The target is a bacterial transcription activator effector binding domain-containing protein from Bifiguratus adelaidae.

Target sequence: MGYQIVDIPERHFLVNEVTIKDHHTSTWKPITDAAFSYLKQFADEAGVALKNETKLYPDDPSDVSLAEVRFWPGYRLADNADIRAIKSKIASTQVRPTSDLAKVDFKVVTLPKQKGAIAFHDAKVDSDGDGKSWGALWAALEGDQDWAMNSQQHLVYSMVRDGDRPEVGYDIVIPVIPKQ

Starting antibody Fv, with heavy chain (HC) and light chain (LC) each numbered sequentially: VH: EVQLVESGAEVKKPGASVKVSCKASGYDFITYFIHWVRQAPGQRLEWMGWINPARSKTKYSQKFQDRVTITRDTSASTAYMELSSLRSEDTAIYYCARPPPAGEDGPPFLNIGLLAYWGQGTLVTVSS VL: QSALTQPASVSGSPGQSITISCTGTSSEVGDDFGVSWFQQHPGKAPKLMLYDDSKRPSGVSSRFSGSKSGNTASLTISGLQAEDEADYYCSSLTSNKPVVFGGGTKLTVL

A model of the two together, with the target as the first chain:
């Protein structure tokens, strides 16, 4: 499996929280489409620029109640975004849901400067979802001599590259810390 | 194709321990939880526990938590279930099972409670 | 030791429809979590027949259908055939227990 250990700058994300308790179905695409559309409505109304499409996975199901497992579809914010202003606009901007498939539950998530293991998921070749790509990355990282997944903060994520659509593919990212 | 192949039948005396293996093939072993489920003769299925093989993290049924240990060896693509302090009531077929893929656009862990793929079962007989 | 409640046995004749119930609490069978159904022939591992209350995996006959009302899930087998004679188990993924099975129902085809 091809992967790289890279330096990742501090990143900010605007996300719309989904939990497994609320959405236990195997038909996630309509739910994620709704969650993304509400983020776009907010950004248009509030004048917030959205960058790369992302999906953040903050929980390991082994560590929490299954009803509490979270899923964060979202967008990267620009490095120079005014985060305080965006948080204030979240509190003051009304987004009207167009369906019952997803709620409006926005937050800004900041990930610190950190090392990450990164690989590319080629969605044109592996059109049945990204599970194989995630598996290959986790297996490769288990064998890495120097780096391990952070057992204390269990957030992994995907991010669509600049100019790409998710149907082409996207990076998958596992934040890492030194082994030992 | 996804396969889960379990170790052979075991005969044990009361008080002993048994360790059943479950060798996975046809997929990347650490991407899916492995569950252990047993079935005593003429009895219902009983969930014993699971392991997240990527993190070597486990959850156990309250009934078994004092006697069961689930482990894995990623280099061998194999999960293990060890049951200690065996009693005659532990005579059962022990299965490993794996969930299906999460599907399109879903979280990679979503279908962890669906048991789509099953091993052939391992008979453990506990008799004096 | 929680178990979902199923009838011990049901029977039917070839060509008939039968229904097997699975009852639990709202935190076991309620709207937040899907119920799965398994078929088990003697000497064989269980086979997943339905998930998410009513969805069929690829390769499962449309004669198998599912529904849920309140805290009771139901498996219906239409056009009953001899090979449907087996044990049937429901299971649920709950908010505080990863997997709970029902007690099982023996289906006899007369």
């Amino acid at each position: 499996m091809g992967y790289q250990i890279v330096d990742i700058p501090e990143r900010h994300f605007l996300v719309n929280e989904v939990t497994i308790k609320d959405h236990h179905t195997s038909t996630w695409k309509p739910i994620t489409d709704a969650a993304f559309s509400y983020l776009k409505q907010f950004a248009d109304e509030a004048g917030v620029a959205l960058k790369n499409e992302t999906k953040l996975y903050p929980d390991d199901p082994s560590d929490v109640s299954l009803a509490e497992v979270r899923f964060w579809p979202g967008y990267r914010l620009a490095d120079n975004a005014d985060i305080r202003a965006i948080k204030s606009k979240i509190a003051s901007t009304q987004v009207r849901p167009t369906s019952d498939l997803a709620k409006v539950d926005f937050k800004v998530v900041t990930l610190p400067k950190q090392k990450g293991a990164i690989a590319f998921h080629d969605a044109k070749v592996d059109s049945d979802g990204d599970g194989k790509s995630w598996g290959a990355l986790w297996a490769a990282l288990e064998g890495d001599q120097d780096w391990a997944m952070n057992s204390q903060q269990h957030l992994v994520y995907s991010m669509v590259r600049d100019g790409d659509r998710p149907e082409v593919g996207y990076d998958i990212v596992i934040p890492v810390i030194p082994k030992q | 194709e996804v396969q889960l192949v379990e170790s052979g039948a075991e005969v044990k005396k009361p008080g002993a321990s048994v360790k059943v293996s479950c060798k996975a093939s046809g997929y990347d072993f650490i991407t899916y939880f492995i569950h252990w489920v047993r079935q005593a003769p003429g009895q219902r299925l009983e969930w014993m526990g699971w392991i997240n093989p990527a993190r070597s993290k486990t959850k156990y049924s309250q009934k078994f938590q004092d006697r069961v240990t689930i482990t894995r060896d990623t280099s061998a693509s194999t999960a293990y279930m060890e049951l200690s302090s065996l009693r005659s009531e532990d005579t059962a077929i022990y299965y490993c099972a794996r969930p299906p893929p999460a599907g399109e656009d879903g979280p990679p862990f979503l279908n962890i409670g669906l048991l789509a793929y099953w091993g052939q079962g391992t008979l453990v007989t506990v008799s004096s | 030791q929680s178990a979902l409640t199923q009838p011990a046995s049901v029977s039917g004749s070839p060509g008939q429809s039968i229904t097997i119930s699975c009852t639990g609490t709202s935190s076991e069978v309620g709207d937040d979590f899907g119920v799965s159904w398994f078929q088990q022939h003697p000497g064989k591992a269980p086979k997943l027949m339905l998930y998410d209350d009513s969805k069929r995996p690829s390769g499962v006959s449309s004669r198998f259908s599912g529904s849920k009302s309140g805290n009771t899930a139901s498996l219906t087998i239409s056009g009953l055939q001899a090979e449907d004679e087996a044990d049937y188990y429901c299971s649920s993924l709950t908010s505080n227990k990863p997997v709970v099975f029902g007690g099982g129902t023996k289906l006899t085809v007369l």

All structures and binding outcomes described here are computed predictions, and none comes from an assay.

The first step, HC P107T with LC S95G, ranks lower than the starting sequence. HC Pro107 originally rests against the target's Trp28, Tyr57 and Phe71, while LC Ser95 makes a backbone hydrogen bond with target Ser65. The mutant cannot be placed reliably. Threonine gives up a rigid, nonpolar ring and glycine adds flexibility, so either could unsettle its loop.

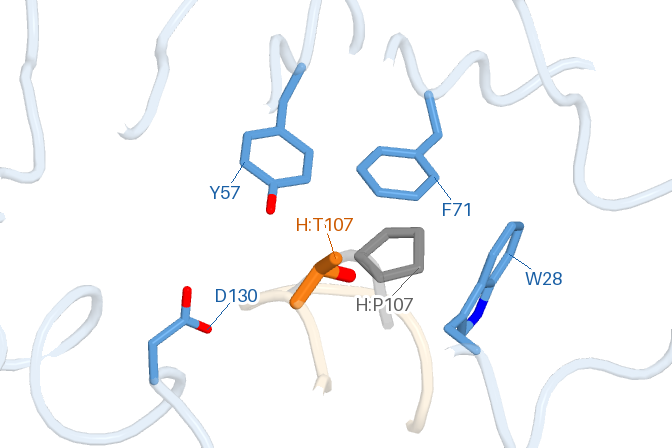
HC P107T near target Trp28, Tyr57 and Phe71, with the old side chain gray, the new one orange and target residues blue. These views use one predicted model apiece and draw its polar contacts as dashes; only those that persist from model to model count as bonds in the text.

HC W50Y ranks level with the parent sequence. Tryptophan lies against target Leu66, whereas the smaller tyrosine only grazes Pro61 and Ser62, and a few contacts elsewhere lapse. This part of CDR-H2 appears to tolerate either aromatic ring. Tryptophan stays.

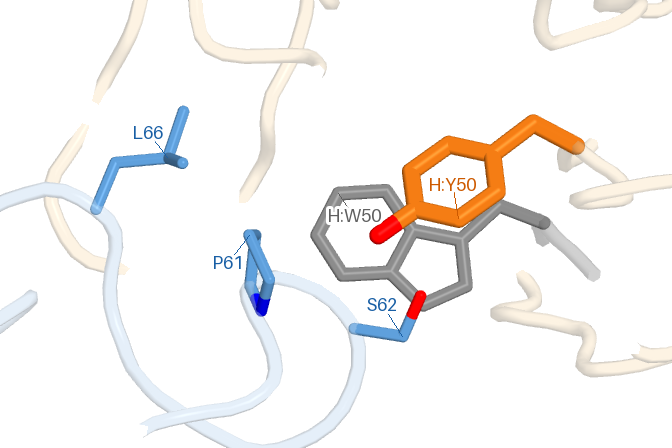
HC W50Y beside target Pro61, Ser62 and Leu66.

With HC L110P and LC Y51S/D52Y, the antibody is less likely to bind, by the model, and no dependable pose emerges. In the parent sequence, HC Leu110 covers target Ile20 and Trp28, LC Asp52 hydrogen-bonds to target Thr25, and framework residue LC Tyr51 has no lasting contact. Lost hydrophobic packing, a proline-constrained backbone and the removal of a polar partner are all plausible causes.

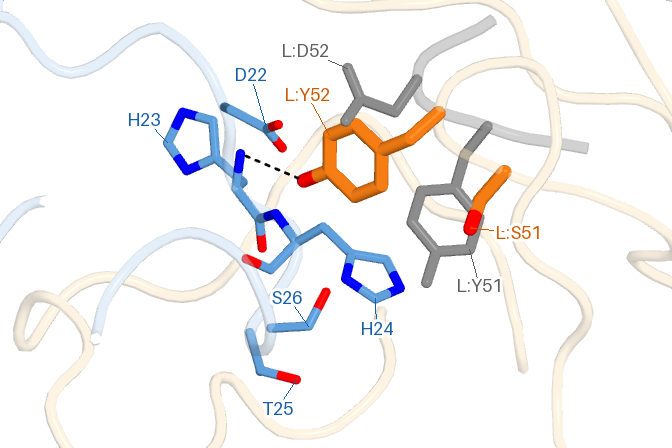
LC Y51S/D52Y alongside the target stretch from Asp22 to Ser26.

The next step, HC G106P/P107D, ranks lower and leaves the binding geometry uncertain. HC Gly106 only brushes target Trp28 and Tyr57, but it may need a backbone conformation that proline forbids. Aspartate at HC 107 would also bring a charge to an aromatic patch that previously held a nonpolar ring.

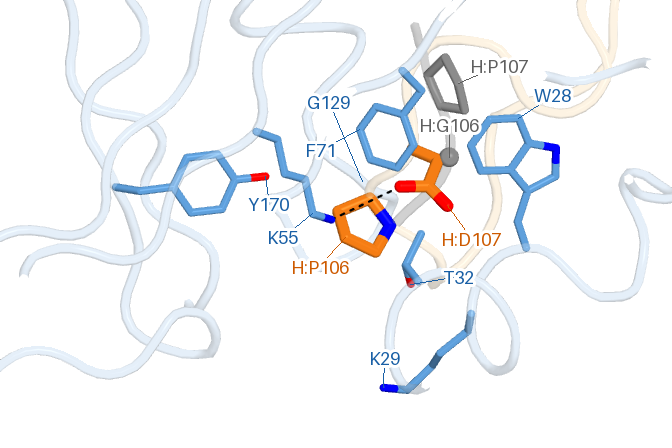
HC G106P/P107D with target residues including Trp28, Lys55, Phe71 and Tyr170.

HC I30L/R55K/L110V leaves the ranking essentially unchanged. Like arginine, HC Lys55 forms a salt bridge with target Asp60 and a hydrogen bond to His154. HC Leu30 keeps target Ala139 and trades Trp138 for Gly135, while the shorter HC Val110 holds target Trp28 but loses Ile20. Preserving charge and hydrophobic character probably explains the tolerance. None of these mutations is kept.

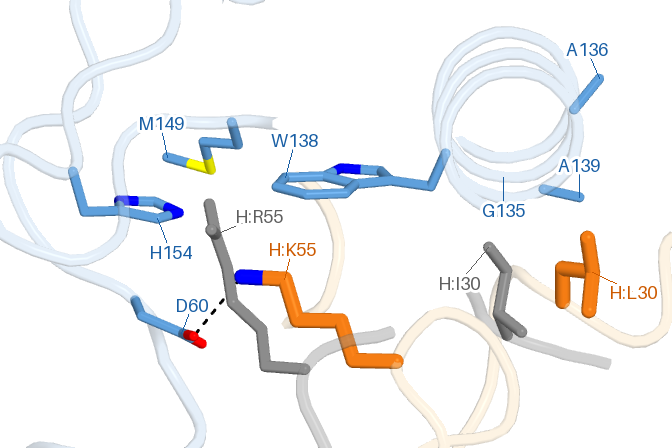
HC I30L/R55K near target Asp60, Gly135, Trp138, Ala139 and His154.

The model finds HC R55H/P107R less likely to bind and cannot settle on a pose. Histidine is shorter than arginine and mostly neutral, a poor substitute in the salt bridge to target Asp60. Arginine at HC 107 puts a long, charged chain where proline fitted against the target's aromatic rings. Threonine, aspartate and arginine there have each accompanied a decline, which suggests that proline matters, although each came with another mutation.

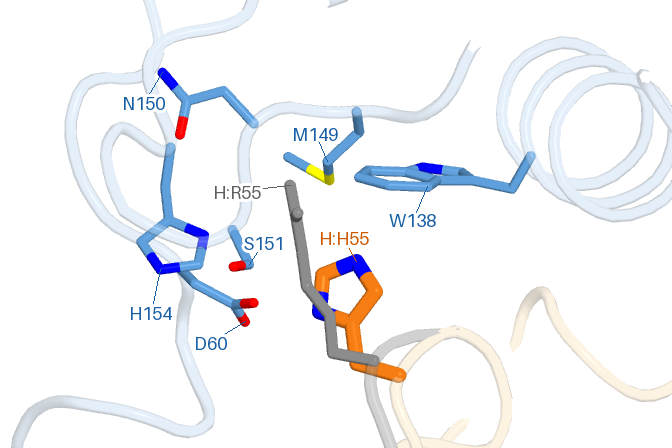
HC R55H near target Asp60, Trp138, Met149 and His154.

LC T94M makes no appreciable difference to the ranking. Threonine and methionine both lie at the very edge of contact with target Leu66, so the longer side chain seems to find little to bury. Small gains elsewhere, including a backbone hydrogen bond between LC Asp31 and target His24, bring no advantage, and threonine remains.

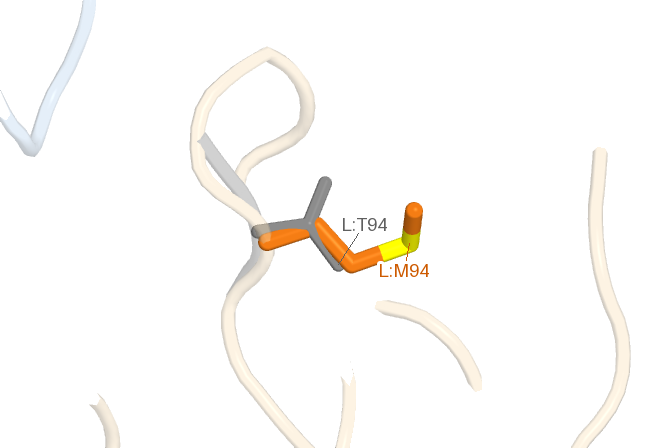
LC T94M, with no target residue near enough to be drawn.

HC G103E with LC D32F ranks higher and becomes the parent sequence. LC Asp32 only skims target Lys21 and His24, whereas phenylalanine lies against Lys21 and its backbone hydrogen-bonds to that of His23. The neighboring LC Phe33 now reaches target His23 too. An aromatic ring can cover the aliphatic stem of a lysine and may help seat CDR-L1 on this loop. HC 103 has no persistent contact before or after, yet an indirect contribution from glutamate cannot be excluded.

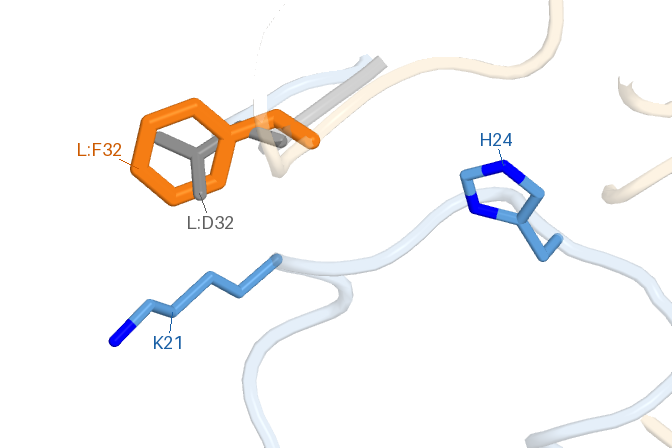
LC D32F next to target Lys21 and His24.

After HC D28S/A54W/F109H, the design ranks about where it did, though in a shifted pose. HC Trp54 gains packing against target Trp138, which alanine hardly reached. HC His109 touches target Asp60 and Pro61 but gives up phenylalanine's contacts with Ile20, Tyr57 and Val69, and HC Ser28 loses aspartate's contact with target Lys132. Gains and losses may cancel, and the mutations are set aside.

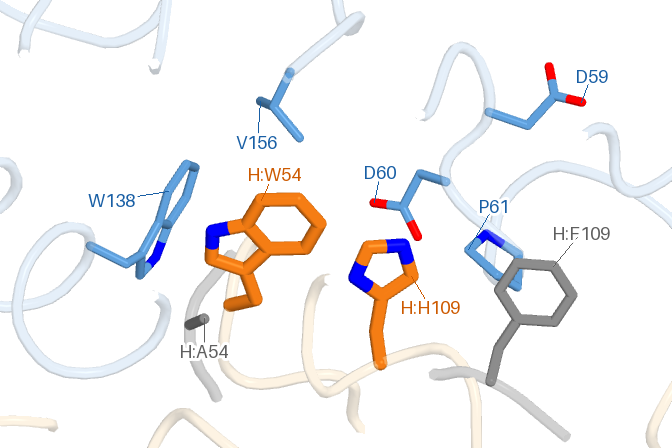
HC A54W/F109H near target Asp60, Pro61 and Trp138, with the old binder laid onto the new pose.

LC G34S makes the antibody more likely to bind, by the model, and is carried forward. Glycine scarcely meets target His24, while serine sits against both His23 and His24. Since this mutation is made alone, the gain belongs to it. A small side chain probably fills space beside the histidines and may steady CDR-L1. Elsewhere HC Trp50 gains a hydrogen bond to target Ser62, and HC Lys57 loses a salt bridge to Asp60.

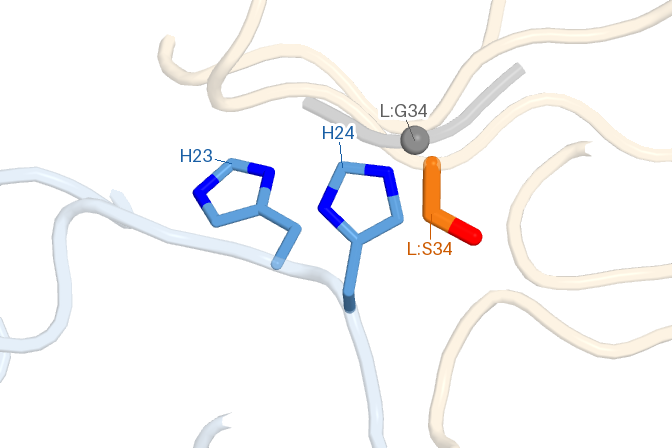
LC G34S beside target His23 and His24.

HC F109W/L114K with LC K97A ranks far higher, giving a new parent sequence. HC Trp109 retains phenylalanine's contacts with target Ile20, Pro61 and Val69, and its larger ring extends to His23. HC Lys114 hydrogen-bonds to the backbone of target His23, where leucine had only a glancing contact with Thr25. LC 97 makes no regular contact as lysine or alanine. A firmer hold on the His23 loop is a reasonable explanation, but the credit cannot be divided among the mutations.

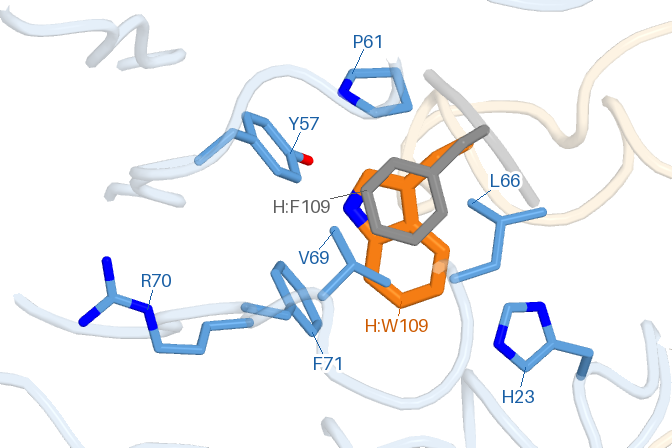
HC F109W among target His23, Tyr57, Pro61, Val69 and Phe71.

For HC A54V with LC D31T/S95Y, the ranking falls steeply. Locally the new residues look productive: LC Tyr95 reaches target Ile20, Lys21 and Ala67 and makes a backbone hydrogen bond with Leu66, replacing serine's bond with Ser65. LC Thr31 gains target His24, and HC Val54 meets target Trp138 instead of Gly135. However, the pose moves, breaking the salt bridge from HC Arg55 to target Asp60 and parting HC Trp50 from target Leu66. The added bulk may win its contacts by displacing better ones.

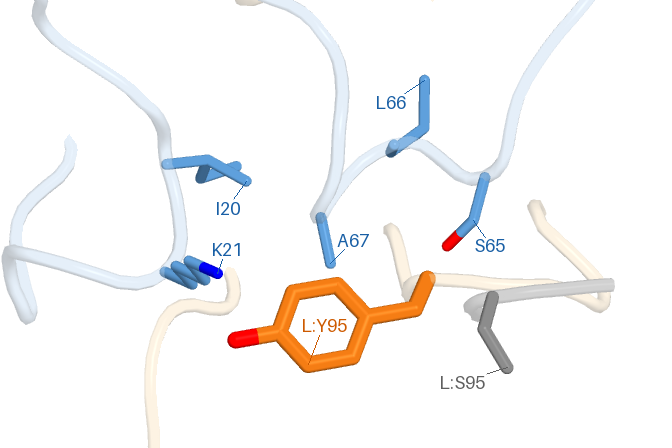
LC S95Y with target Ile20, Lys21, Ser65, Leu66 and Ala67.

LC L93I alone is less likely to bind, by the model. Leucine touches target His23, while isoleucine contacts Leu66 instead, and HC Thr31, Ala54 and Glu103 lose contacts with the target. The isomers are similarly hydrophobic, so shape is the likely cause: branching closer to the backbone seems to suit the approach to His23 less well.

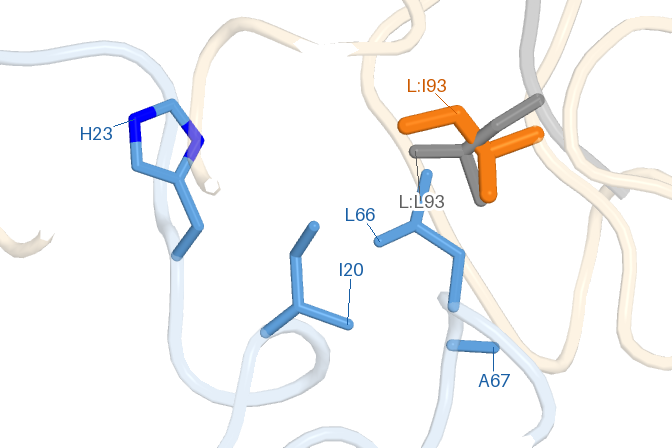
LC L93I near target Ile20, His23, Leu66 and Ala67.

HC D28S with LC D53E ranks much lower. In the parent sequence, HC Asp28 forms a salt bridge with target Lys132, and LC Asp53 lies against target His24 and hydrogen-bonds to it. Neither replacement keeps a stable contact. Serine lacks the charge, and glutamate may be too long for the histidine's position. HC D28S was part of a neutral step earlier, but Asp28 then had no salt bridge to lose, so either mutation could be responsible here.

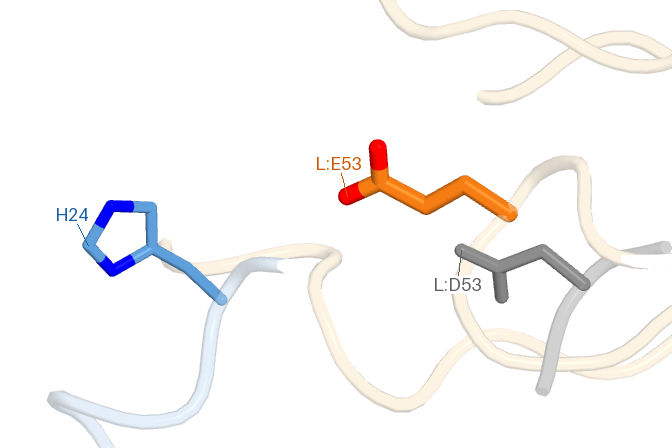
LC D53E beside target His24.

The best design overall therefore carries HC G103E/F109W/L114K and LC D32F/G34S/K97A. It ranks far above the starting antibody, and its interface is predicted with confidence.

Final sequence: VH: EVQLVESGAEVKKPGASVKVSCKASGYDFITYFIHWVRQAPGQRLEWMGWINPARSKTKYSQKFQDRVTITRDTSASTAYMELSSLRSEDTAIYYCARPPPAEEDGPPWLNIGKLAYWGQGTLVTVSS VL: QSALTQPASVSGSPGQSITISCTGTSSEVGDFFSVSWFQQHPGKAPKLMLYDDSKRPSGVSSRFSGSKSGNTASLTISGLQAEDEADYYCSSLTSNAPVVFGGGTKLTVL

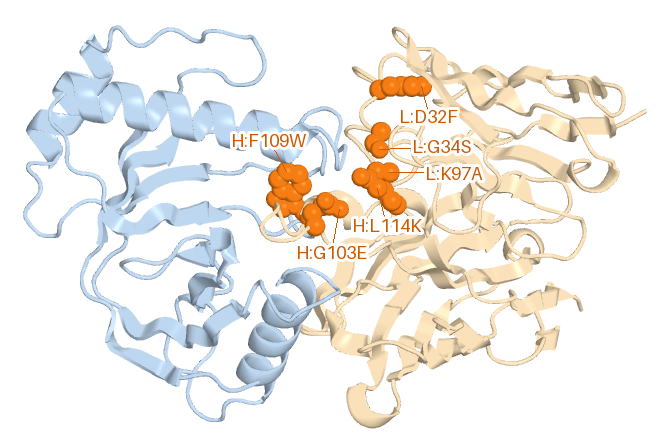
The whole final complex, with the target pale blue, the binder pale orange and side chains that differ from the start as orange spheres.

The predictions favor a nonpolar CDR-H3 core, with HC Pro107, Pro108, Trp109 and Leu110 covering the target's Ile20, Trp28, Tyr57, Pro61, Val69 and Phe71. They also favor close engagement of the target loop from Lys21 to Thr25, using HC Trp109 and Lys114 and LC Leu93 at His23, and short acidic side chains at LC 52 and 53 for Thr25 and His24. LC Phe32 and Ser34 arrived with gains, although neither keeps a clear contact in the final model. Around this core, the modelled interface pairs opposite charges: HC Arg55 and Lys57 with target Asp60, HC Lys57 with target Asp63, HC Asp28 with target Lys132, and HC Asp105 with target Lys55.

Conservative exchanges at HC 30, 50, 55 and 110 appear tolerated, and methionine at LC 94 adds nothing. The predictions disfavor isoleucine at LC 93 and, with less certainty because the mutations were combined, polar or charged residues at HC 107, new prolines in CDR-H3, loss of the charge at HC 55, changes to the contacting aspartates, and bulk that pushes the antibody out of its pose.